Designing a nanobody against glutaredoxin

This site on glutaredoxin posed a problem of mixed chemistry. The edge of a beta strand offered backbone hydrogen bonds, aromatic and acidic side chains lay close together along it, and the neighbouring helices carried charges of both signs. A binder had to meet all of these within a small area. All the structures and outcomes here came from computer prediction rather than measurement, so real binding may differ.

Target sequence: MTQNDVMIYSLSTCSHCKSTKRLLNECSVAYDFVDVDLTTGDERKAILDDIKKINPNCTFPTIKINDRVIVGYKEQEIREALGIS

Starting nanobody: DVQLVESGGGSVQAGGSLRLSCAASGRTFKIDGAAWFRQAPGKEREFVVAIDLSDGSTSYADSVKGRFTISVDNAKDTVYLQMNSLKPEDTAVYYCAAQDKIGGRRRSYGYWGLGTQVTVSS

Backbone model:
Amino acid sequence: MTQNDVMIYSLSTCSHCKSTKRLLNECSVAYDFVDVDLTTGDERKAILDDIKKINPNCTFPTIKINDRVIVGYKEQEIREALGIS
Amino acid sequence: DVQLVESGGGSVQAGGSLRLSCAASGRTFKIDGAAWFRQAPGKEREFVVAIDLSDGSTSYADSVKGRFTISVDNAKDTVYLQMNSLKPEDTAVYYCAAQDKIGGRRRSYGYWGLGTQVTVSS
Repeated sequence: MTQNDVMIYSLSTCSHCKSTKRLLNECSVAYDFVDVDLTTGDERKAILDDIKKINPNCTFPTIKINDRVIVGYKEQEIREALGIS
Repeated sequence: DVQLVESGGGSVQAGGSLRLSCAASGRTFKIDGAAWFRQAPGKEREFVVAIDLSDGSTSYADSVKGRFTISVDNAKDTVYLQMNSLKPEDTAVYYCAAQDKIGGRRRSYGYWGLGTQVTVSS
């Protein structure tokens, strides 16, 4: 069994972020996430800096699956990165 | 600390119905999502249904759509799974899972129950 390292940078009210979480839930894929709009101070700044390193436009969702970065809800790209159909 | 506890499992003949409950013991806290998963012997755990508590939207596995319904009773902090038209293929241990709404980095479902057995006989 292959365990993927999945991180979702999201906003709590973002529909595409919710769609991404829904897809991963439906595929029984565990993931880490952060709702950046619910963070504050130095924590938020550090998270935004991390996002900009992999997505300079700092848009949501920004999805990291192992070494692959996917910007926005792109179902087929996400499935390919996870090795599922 | 929060512990999820499932109840309502049991044995039923095909075509029957069961209602599973999932309640938090201890302190209640704000959650933003709940889900049911199941695992049959020798198989990987699979998704059944989820609900997003911020907008009430639901998502169902194709295999249960139209037969299973998730609901939430906010007054009792209880999540339910109504299972109708049960088939032998629905036989599994059913797990309740929840996502709390605490800030910072989180795992998709951080709280899990111990599971309740559902057995459907032909």

Residues are numbered sequentially along each chain, not by an antibody scheme. In the starting model, the binder's CDR3 ran alongside target Y31, D32 and F33, with backbone hydrogen bonds from R106 and S108. CDR2 met target K18, R22 and E26 on a helix, while framework residues F37 and F47 lay against the region from target N25 to S28. In each round, a script made substitutions in the running best, and the variant was compared with it.

In round 1, what happened to predicted binding with G104->P + R106->I was that it went up. In CDR3, G104 had only grazed the target, whereas proline rested against target E43 and I47 on a helix. Isoleucine kept the backbone hydrogen bond and packing that R106 had made with target F33, but gave up the salt bridge to target D35. Elsewhere, binder R105 gained a salt bridge to target D32, and the binder's own D32 no longer sat near the like charge of target D35. CDR2 lost the hydrogen bond from S54 to target K18 and the packing of S59 on target E26. Added nonpolar contact and a stiffer loop may have helped, but neither substitution could be credited alone. Both were carried forward.

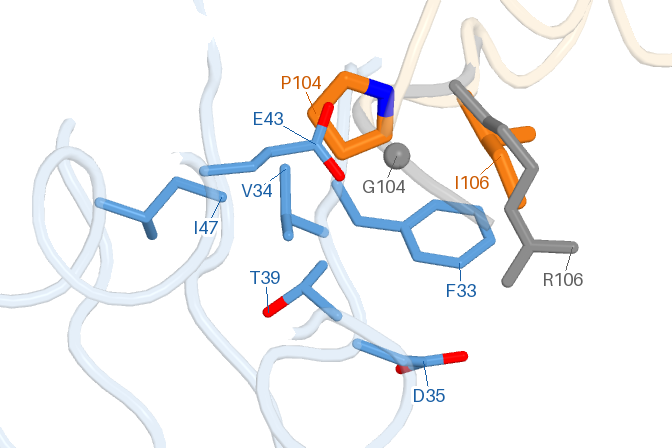
G104->P + R106->I, with old side chains in gray, new ones in orange and target residues, including F33, D35, E43 and I47, in blue. Throughout, dashed lines are the polar contacts of just the one model drawn; only those that persist from model to model count as bonds in the text.

In round 2, the takeaway for I106->A was that modelled binding deteriorated. Alanine kept the backbone bond and some contact with target F33, but a lone methyl group probably covered the ring less well. Binder P104 also shifted from target E43 and I47 to L38 and T39, gaining a backbone bond with target D35, while binder F47 lost its hydrogen bond to target S28. I106 stayed.

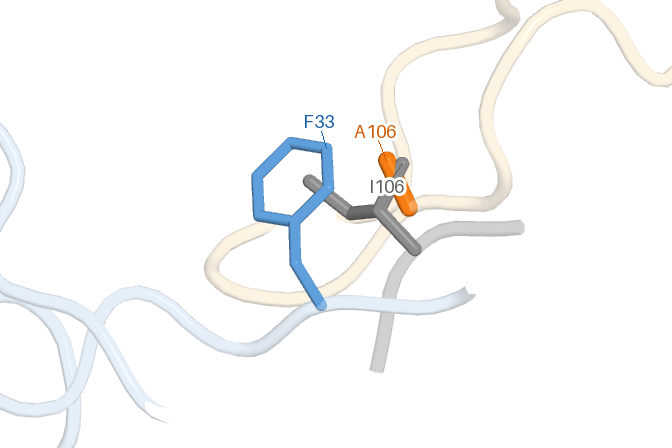
I106->A beside target F33.

Taken alone, the R105->L variant of round 3 was predicted to bind far less tightly than the running best. Arginine had lain against target D32 and formed a salt bridge with it. Leucine could offer that carboxylate neither charge nor hydrogen bonds, which may explain why the variant had no reliably modelled position on the target. R105 was kept.

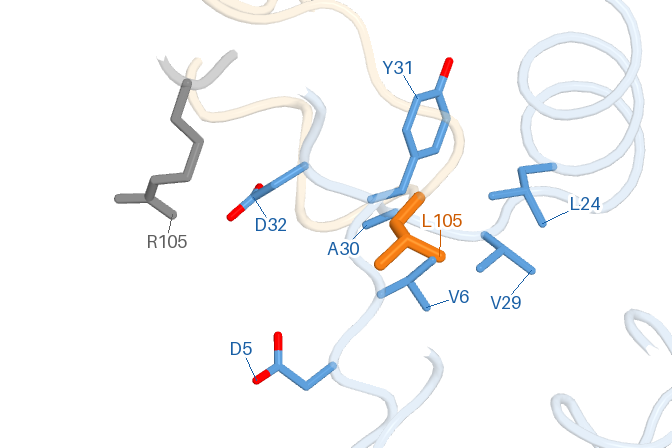
R105->L laid onto the earlier design's pose, near target V29, Y31 and D32.

In round 4, with S108->L, predicted binding went down sharply. This CDR3 serine had sat against target Y31, hydrogen bonding to its backbone through both main chain and side chain. No dependable complex emerged with leucine, and it was dropped. Where two backbones ran so close, there was probably little room for a larger side chain.

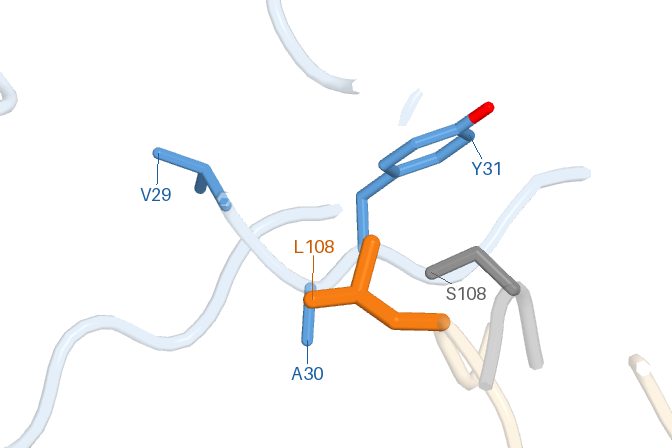
S108->L laid onto the earlier design's pose, with target V29, A30 and Y31.

Round 5 tried P104->V, and the takeaway was that computed binding deteriorated badly. Proline had been touching target E43 and I47, whereas the valine variant could not be placed with any certainty. The two are similar in size and both nonpolar, so backbone shape was a likelier cause: valine branches at its beta carbon and prefers an extended chain, which may not have suited this part of the loop. Proline remained.

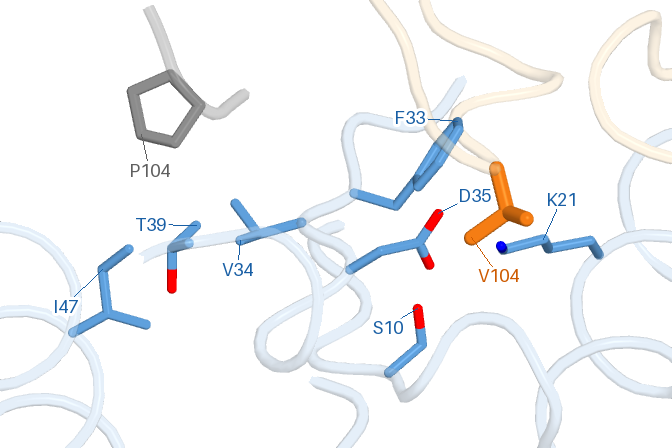
P104->V laid onto the earlier design's pose, with target residues including F33, T39 and I47.

In round 6, the P104->I + R105->D variant was expected to bind much less tightly than the running best. It put another beta-branched residue in place of the proline facing target E43 and I47, and an acid in place of the arginine paired with target D32. Either loop strain or charge repulsion could have left it without a credible binding mode, and neither substitution was kept.

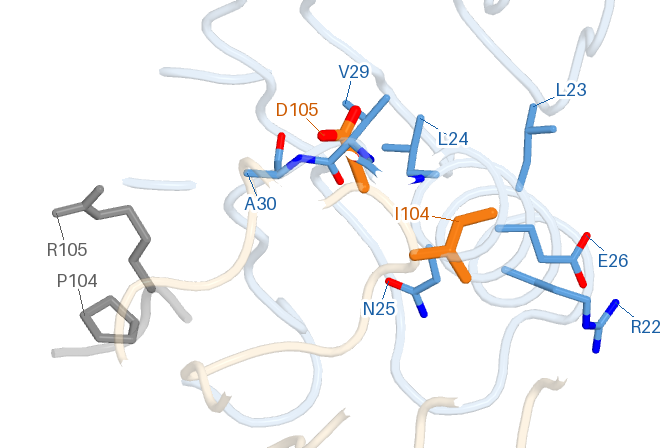
P104->I + R105->D laid onto the earlier design's pose, with target residues including N25, E26 and S28.

What happened to modelled binding with Q99->V in round 7 was that it fell steeply. Q99, early in CDR3, had leaned on target F33, and with valine the model found no convincing complex. A nonpolar residue might seem a good partner for an aromatic ring, but valine may have been too short to reach it, or may have unsettled the loop. Q99 stayed.

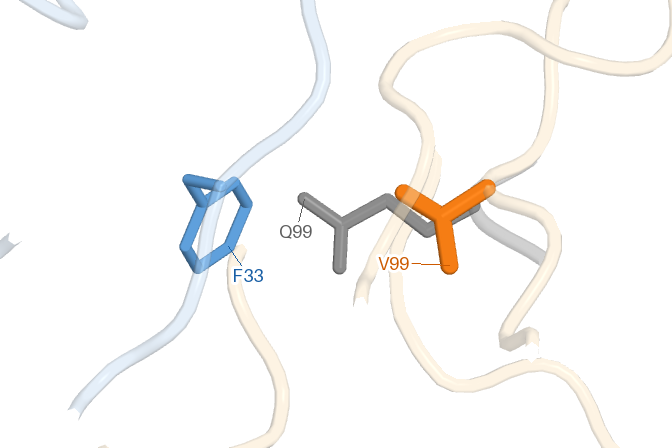
Q99->V next to target F33.

In round 8, the takeaway for S108->A was that predicted binding improved. Alanine preserved the backbone hydrogen bond and the packing with target Y31, losing only the bond made by the serine hydroxyl. That hydroxyl apparently contributed little, perhaps because its bond did not repay the cost of leaving water, while a methyl group still fitted the narrow space. A108 joined the running best.

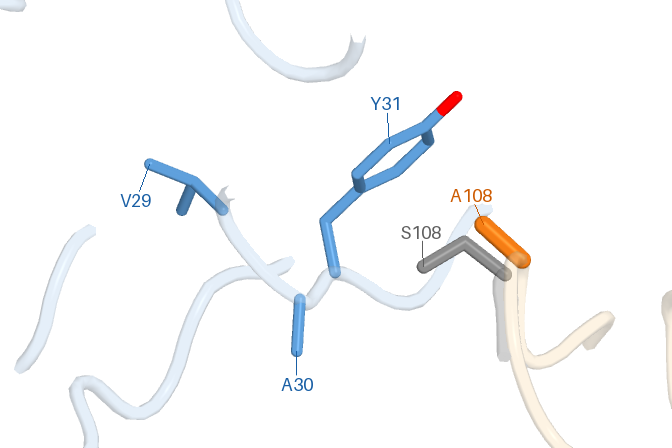
S108->A beside target V29, A30 and Y31.

Taken alone, the A108->I variant of round 9 was computed to bind far more weakly than the running best. Alanine's close fit against target Y31 gave way to a complex too uncertain to interpret. Together with the leucine result, this suggested that position 108 needed to be small, and that being nonpolar was not enough. Alanine was retained.

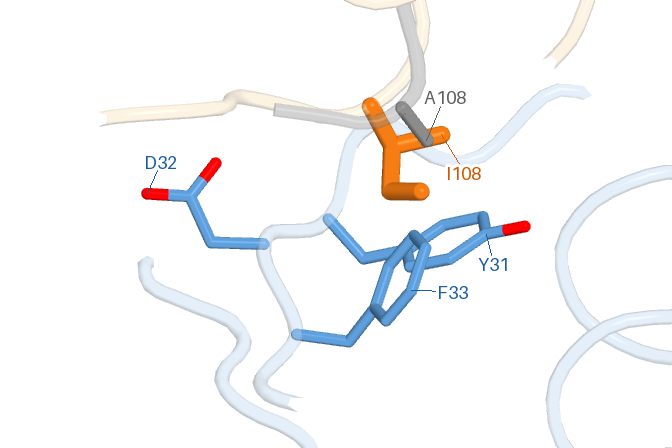
A108->I laid onto the earlier design's pose, with target Y31, D32 and F33.

With A50->Q in round 10, predicted binding went down. This CDR2 alanine had scarcely reached target N25 on the helix, and glutamine pressed against it. The added contact did not explain the decline, though enclosing an amide without a new hydrogen bond to the target may have carried a cost. A50 was left in place.

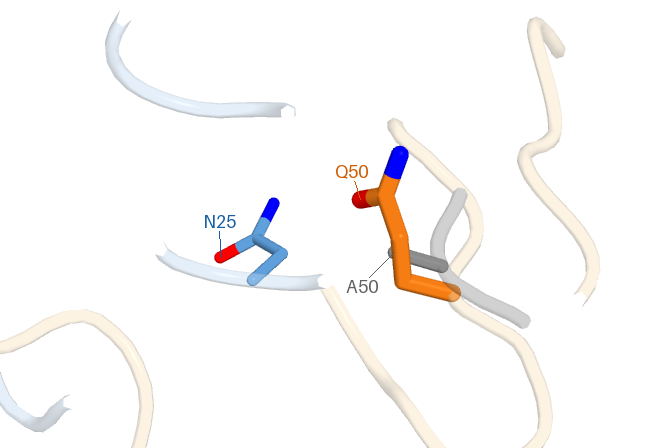
A50->Q near target N25.

Round 11 brought Y109->F, and the takeaway was that modelled binding improved. The CDR3 tyrosine had been hydrogen bonded to target N25. Phenylalanine gave up that bond and settled against both N25 and Y31 of the target. Removing the hydroxyl probably let the ring sit more snugly between them, a fit worth more than the polar contact. F109 was carried forward.

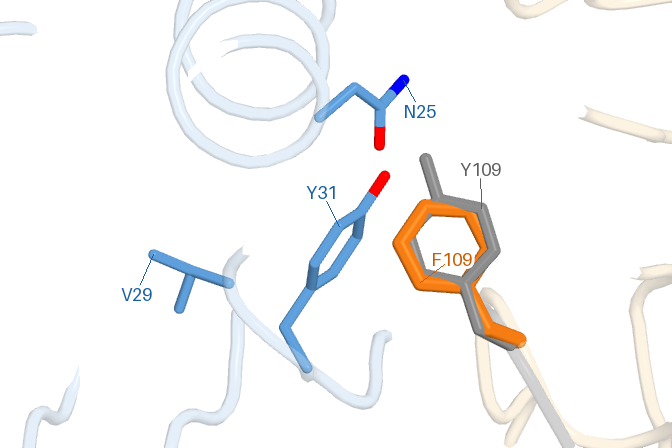
Y109->F among target N25, V29 and Y31.

In round 12, the R107->H + F109->Q variant was predicted to bind far less tightly than the running best. Binder R107, in CDR3, had packed against target D32 and formed a salt bridge with it, which the shorter, mostly neutral histidine was unlikely to reproduce. Glutamine removed the ring lying against target N25 and Y31. The variant had no trustworthy placement and was set aside, with the share of each substitution unknown.

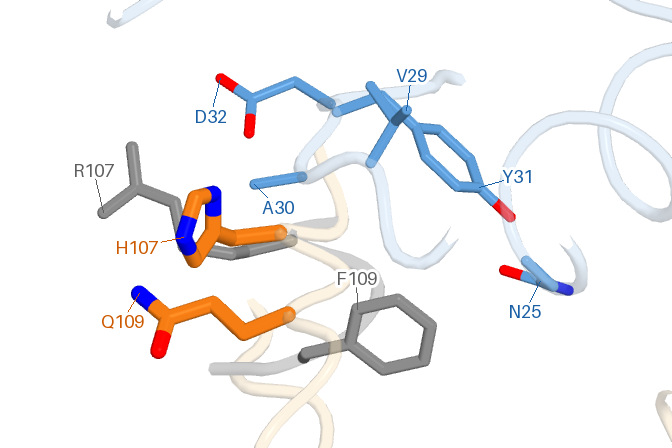
R107->H + F109->Q with target residues including N25, Y31 and D32.

In round 13, what happened to computed binding with R105->Q + A108->R was that it dropped heavily. R105 had been touching target M7 as well as pairing with target D32, and glutamine removed its charge. Arginine at 108 restored the net charge, but put a long side chain in the tight spot beside target Y31. Either could have been why no reliable complex formed in the model, and both were discarded.

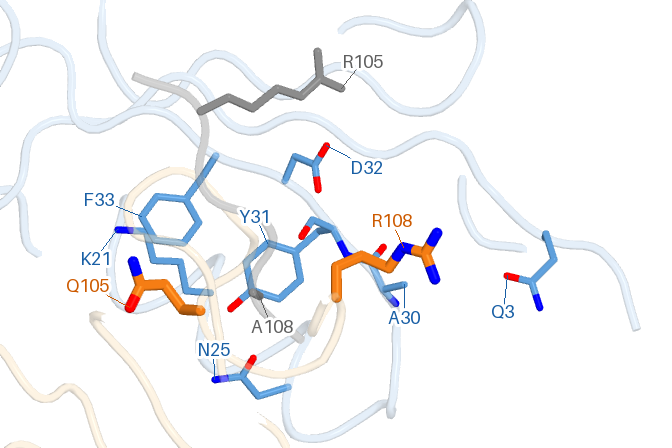
R105->Q + A108->R laid onto the earlier design's pose, with target residues including Y31, D32 and F33.

For R107->Y in round 14, the takeaway was that predicted binding deteriorated greatly. This time the arginine was replaced on its own, and the model could no longer settle on how the proteins met. Tyrosine offered bulk and a hydroxyl but no positive charge, suggesting that the salt bridge to target D32 mattered even with binder R105 still present. R107 stayed.

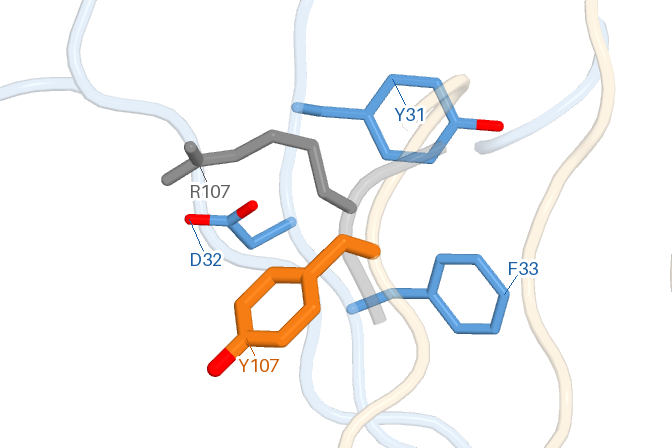
R107->Y beside target Y31, D32 and F33.

Taken alone, the I106->Q variant of round 15 was expected to bind much more weakly than the running best. Glutamine kept the backbone bond and packing with target F33, and binder S59 even gained a hydrogen bond to target R22, so the contacts did not account for the drop. A flexible, polar side chain may have covered the ring poorly, or held the strand less firmly. Isoleucine was kept.

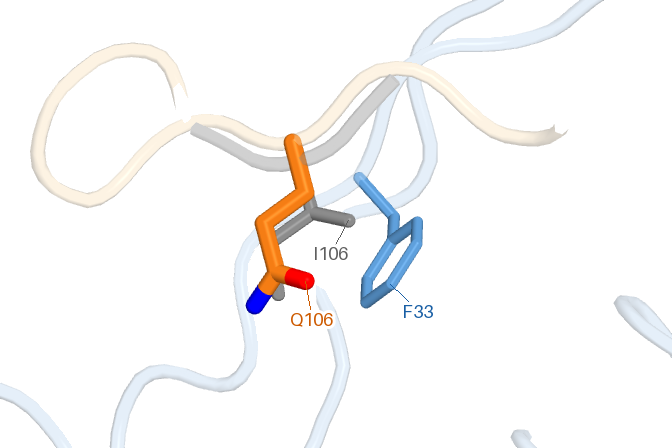
I106->Q against target F33.

In round 16, with P104->N, modelled binding stayed about where it was. Proline's packing on target E43 and I47 was exchanged for contact with target T39 and a hydrogen bond to E43. Asparagine, like proline and the original glycine, is common in turns, which fitted the idea that loop shape counted for more here than hydrophobicity. With no clear gain, P104 remained.

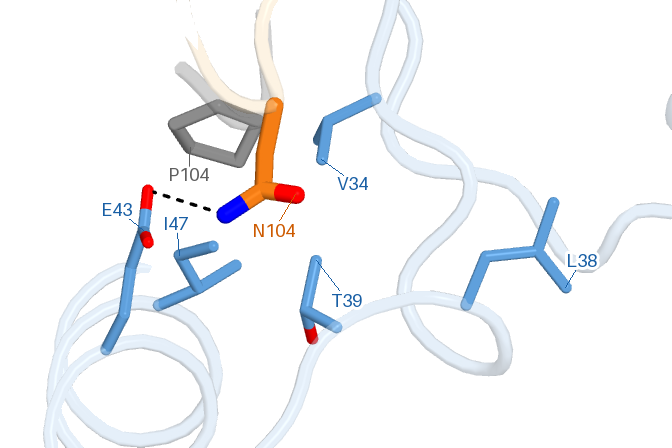
P104->N with target residues including T39, E43 and I47.

In round 17, the takeaway for R105->N was that predicted binding deteriorated severely. Arginine had reached across target M7 and D32, whereas asparagine only brushed M7, D32 and F33 and made no salt bridge. Since leucine had also fared badly, the position seemed to need arginine's length and charge together, and R105 stayed.

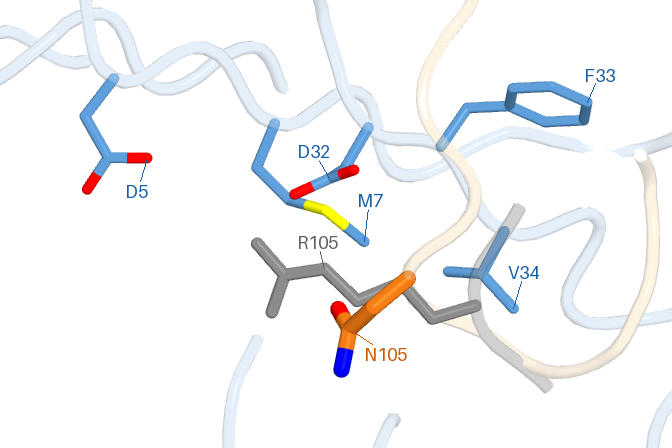
R105->N with target residues including M7, D32 and F33.

Taken alone, the I106->V variant of round 18 was predicted to bind about as tightly as the running best. Valine made the same backbone bond and packing with target F33. Both residues are nonpolar and beta-branched, and so suit a strand lying against an aromatic ring; isoleucine's extra carbon apparently added little. The running best kept I106.

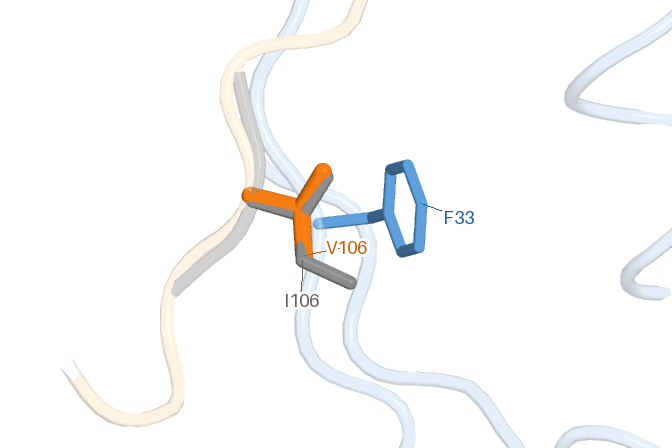
I106->V beside target F33.

What happened to computed binding with I106->H in round 19 was that it went down a long way. Histidine still bonded to the backbone of target F33 and lay against that residue, while binder F47 lost its hydrogen bond to target S28. That loss alone hardly explained so large a fall. As with glutamine, a polar side chain without beta branching seemed a poor match for this position, and it was not adopted.

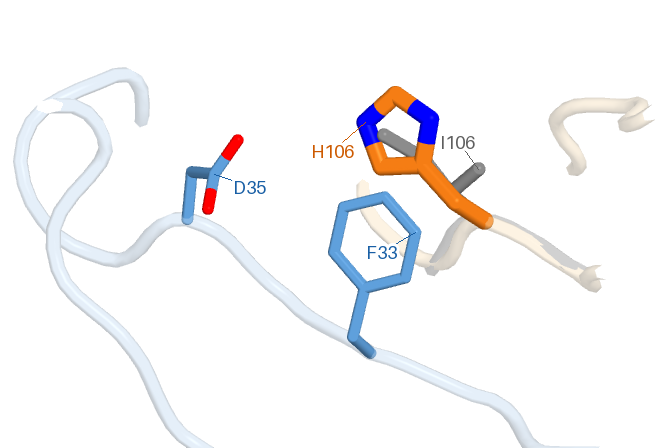
I106->H near target F33 and D35.

The best design overall was the one reached in round 11, carrying G104->P + R106->I + S108->A + Y109->F. It was predicted to bind far better than the starting nanobody, and its interface was modelled with confidence.

Final sequence: DVQLVESGGGSVQAGGSLRLSCAASGRTFKIDGAAWFRQAPGKEREFVVAIDLSDGSTSYADSVKGRFTISVDNAKDTVYLQMNSLKPEDTAVYYCAAQDKIGPRIRAFGYWGLGTQVTVSS

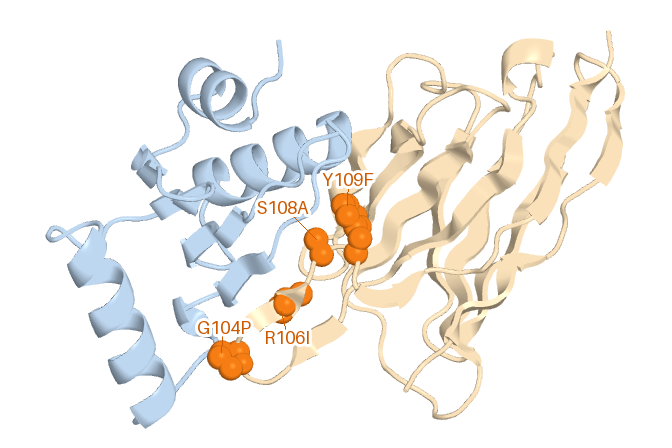
The whole final complex, with the target in pale blue, the binder in pale orange and side chains that differ from the start as orange spheres.

The predictions favored a binder whose CDR3 paired backbone to backbone with target Y31 and F33, with side chains matched to each neighbour along that edge. Arginines at binder positions 105 and 107 flanked target D32, and every variant that replaced either one fared much worse. Between them, position 106 did best with isoleucine or valine against target F33. Position 108 favored a small residue beside target Y31, alanine over serine, and position 109 favored phenylalanine over tyrosine against target N25 and Y31. Position 104 accepted proline or asparagine near target E43. Outside CDR3, binder F37 and F47 covered the region from target N25 to S28, D55 paired with target K18, and S59 met target R22 and E26, although these binder positions were never varied.

The predictions argued against valine at 99 or 104, alanine, glutamine or histidine at 106, bulk at 108 and glutamine at 50. More contact was not always an advantage, and at 108 and 109 they favored giving up a side-chain hydrogen bond for a nonpolar group that fitted.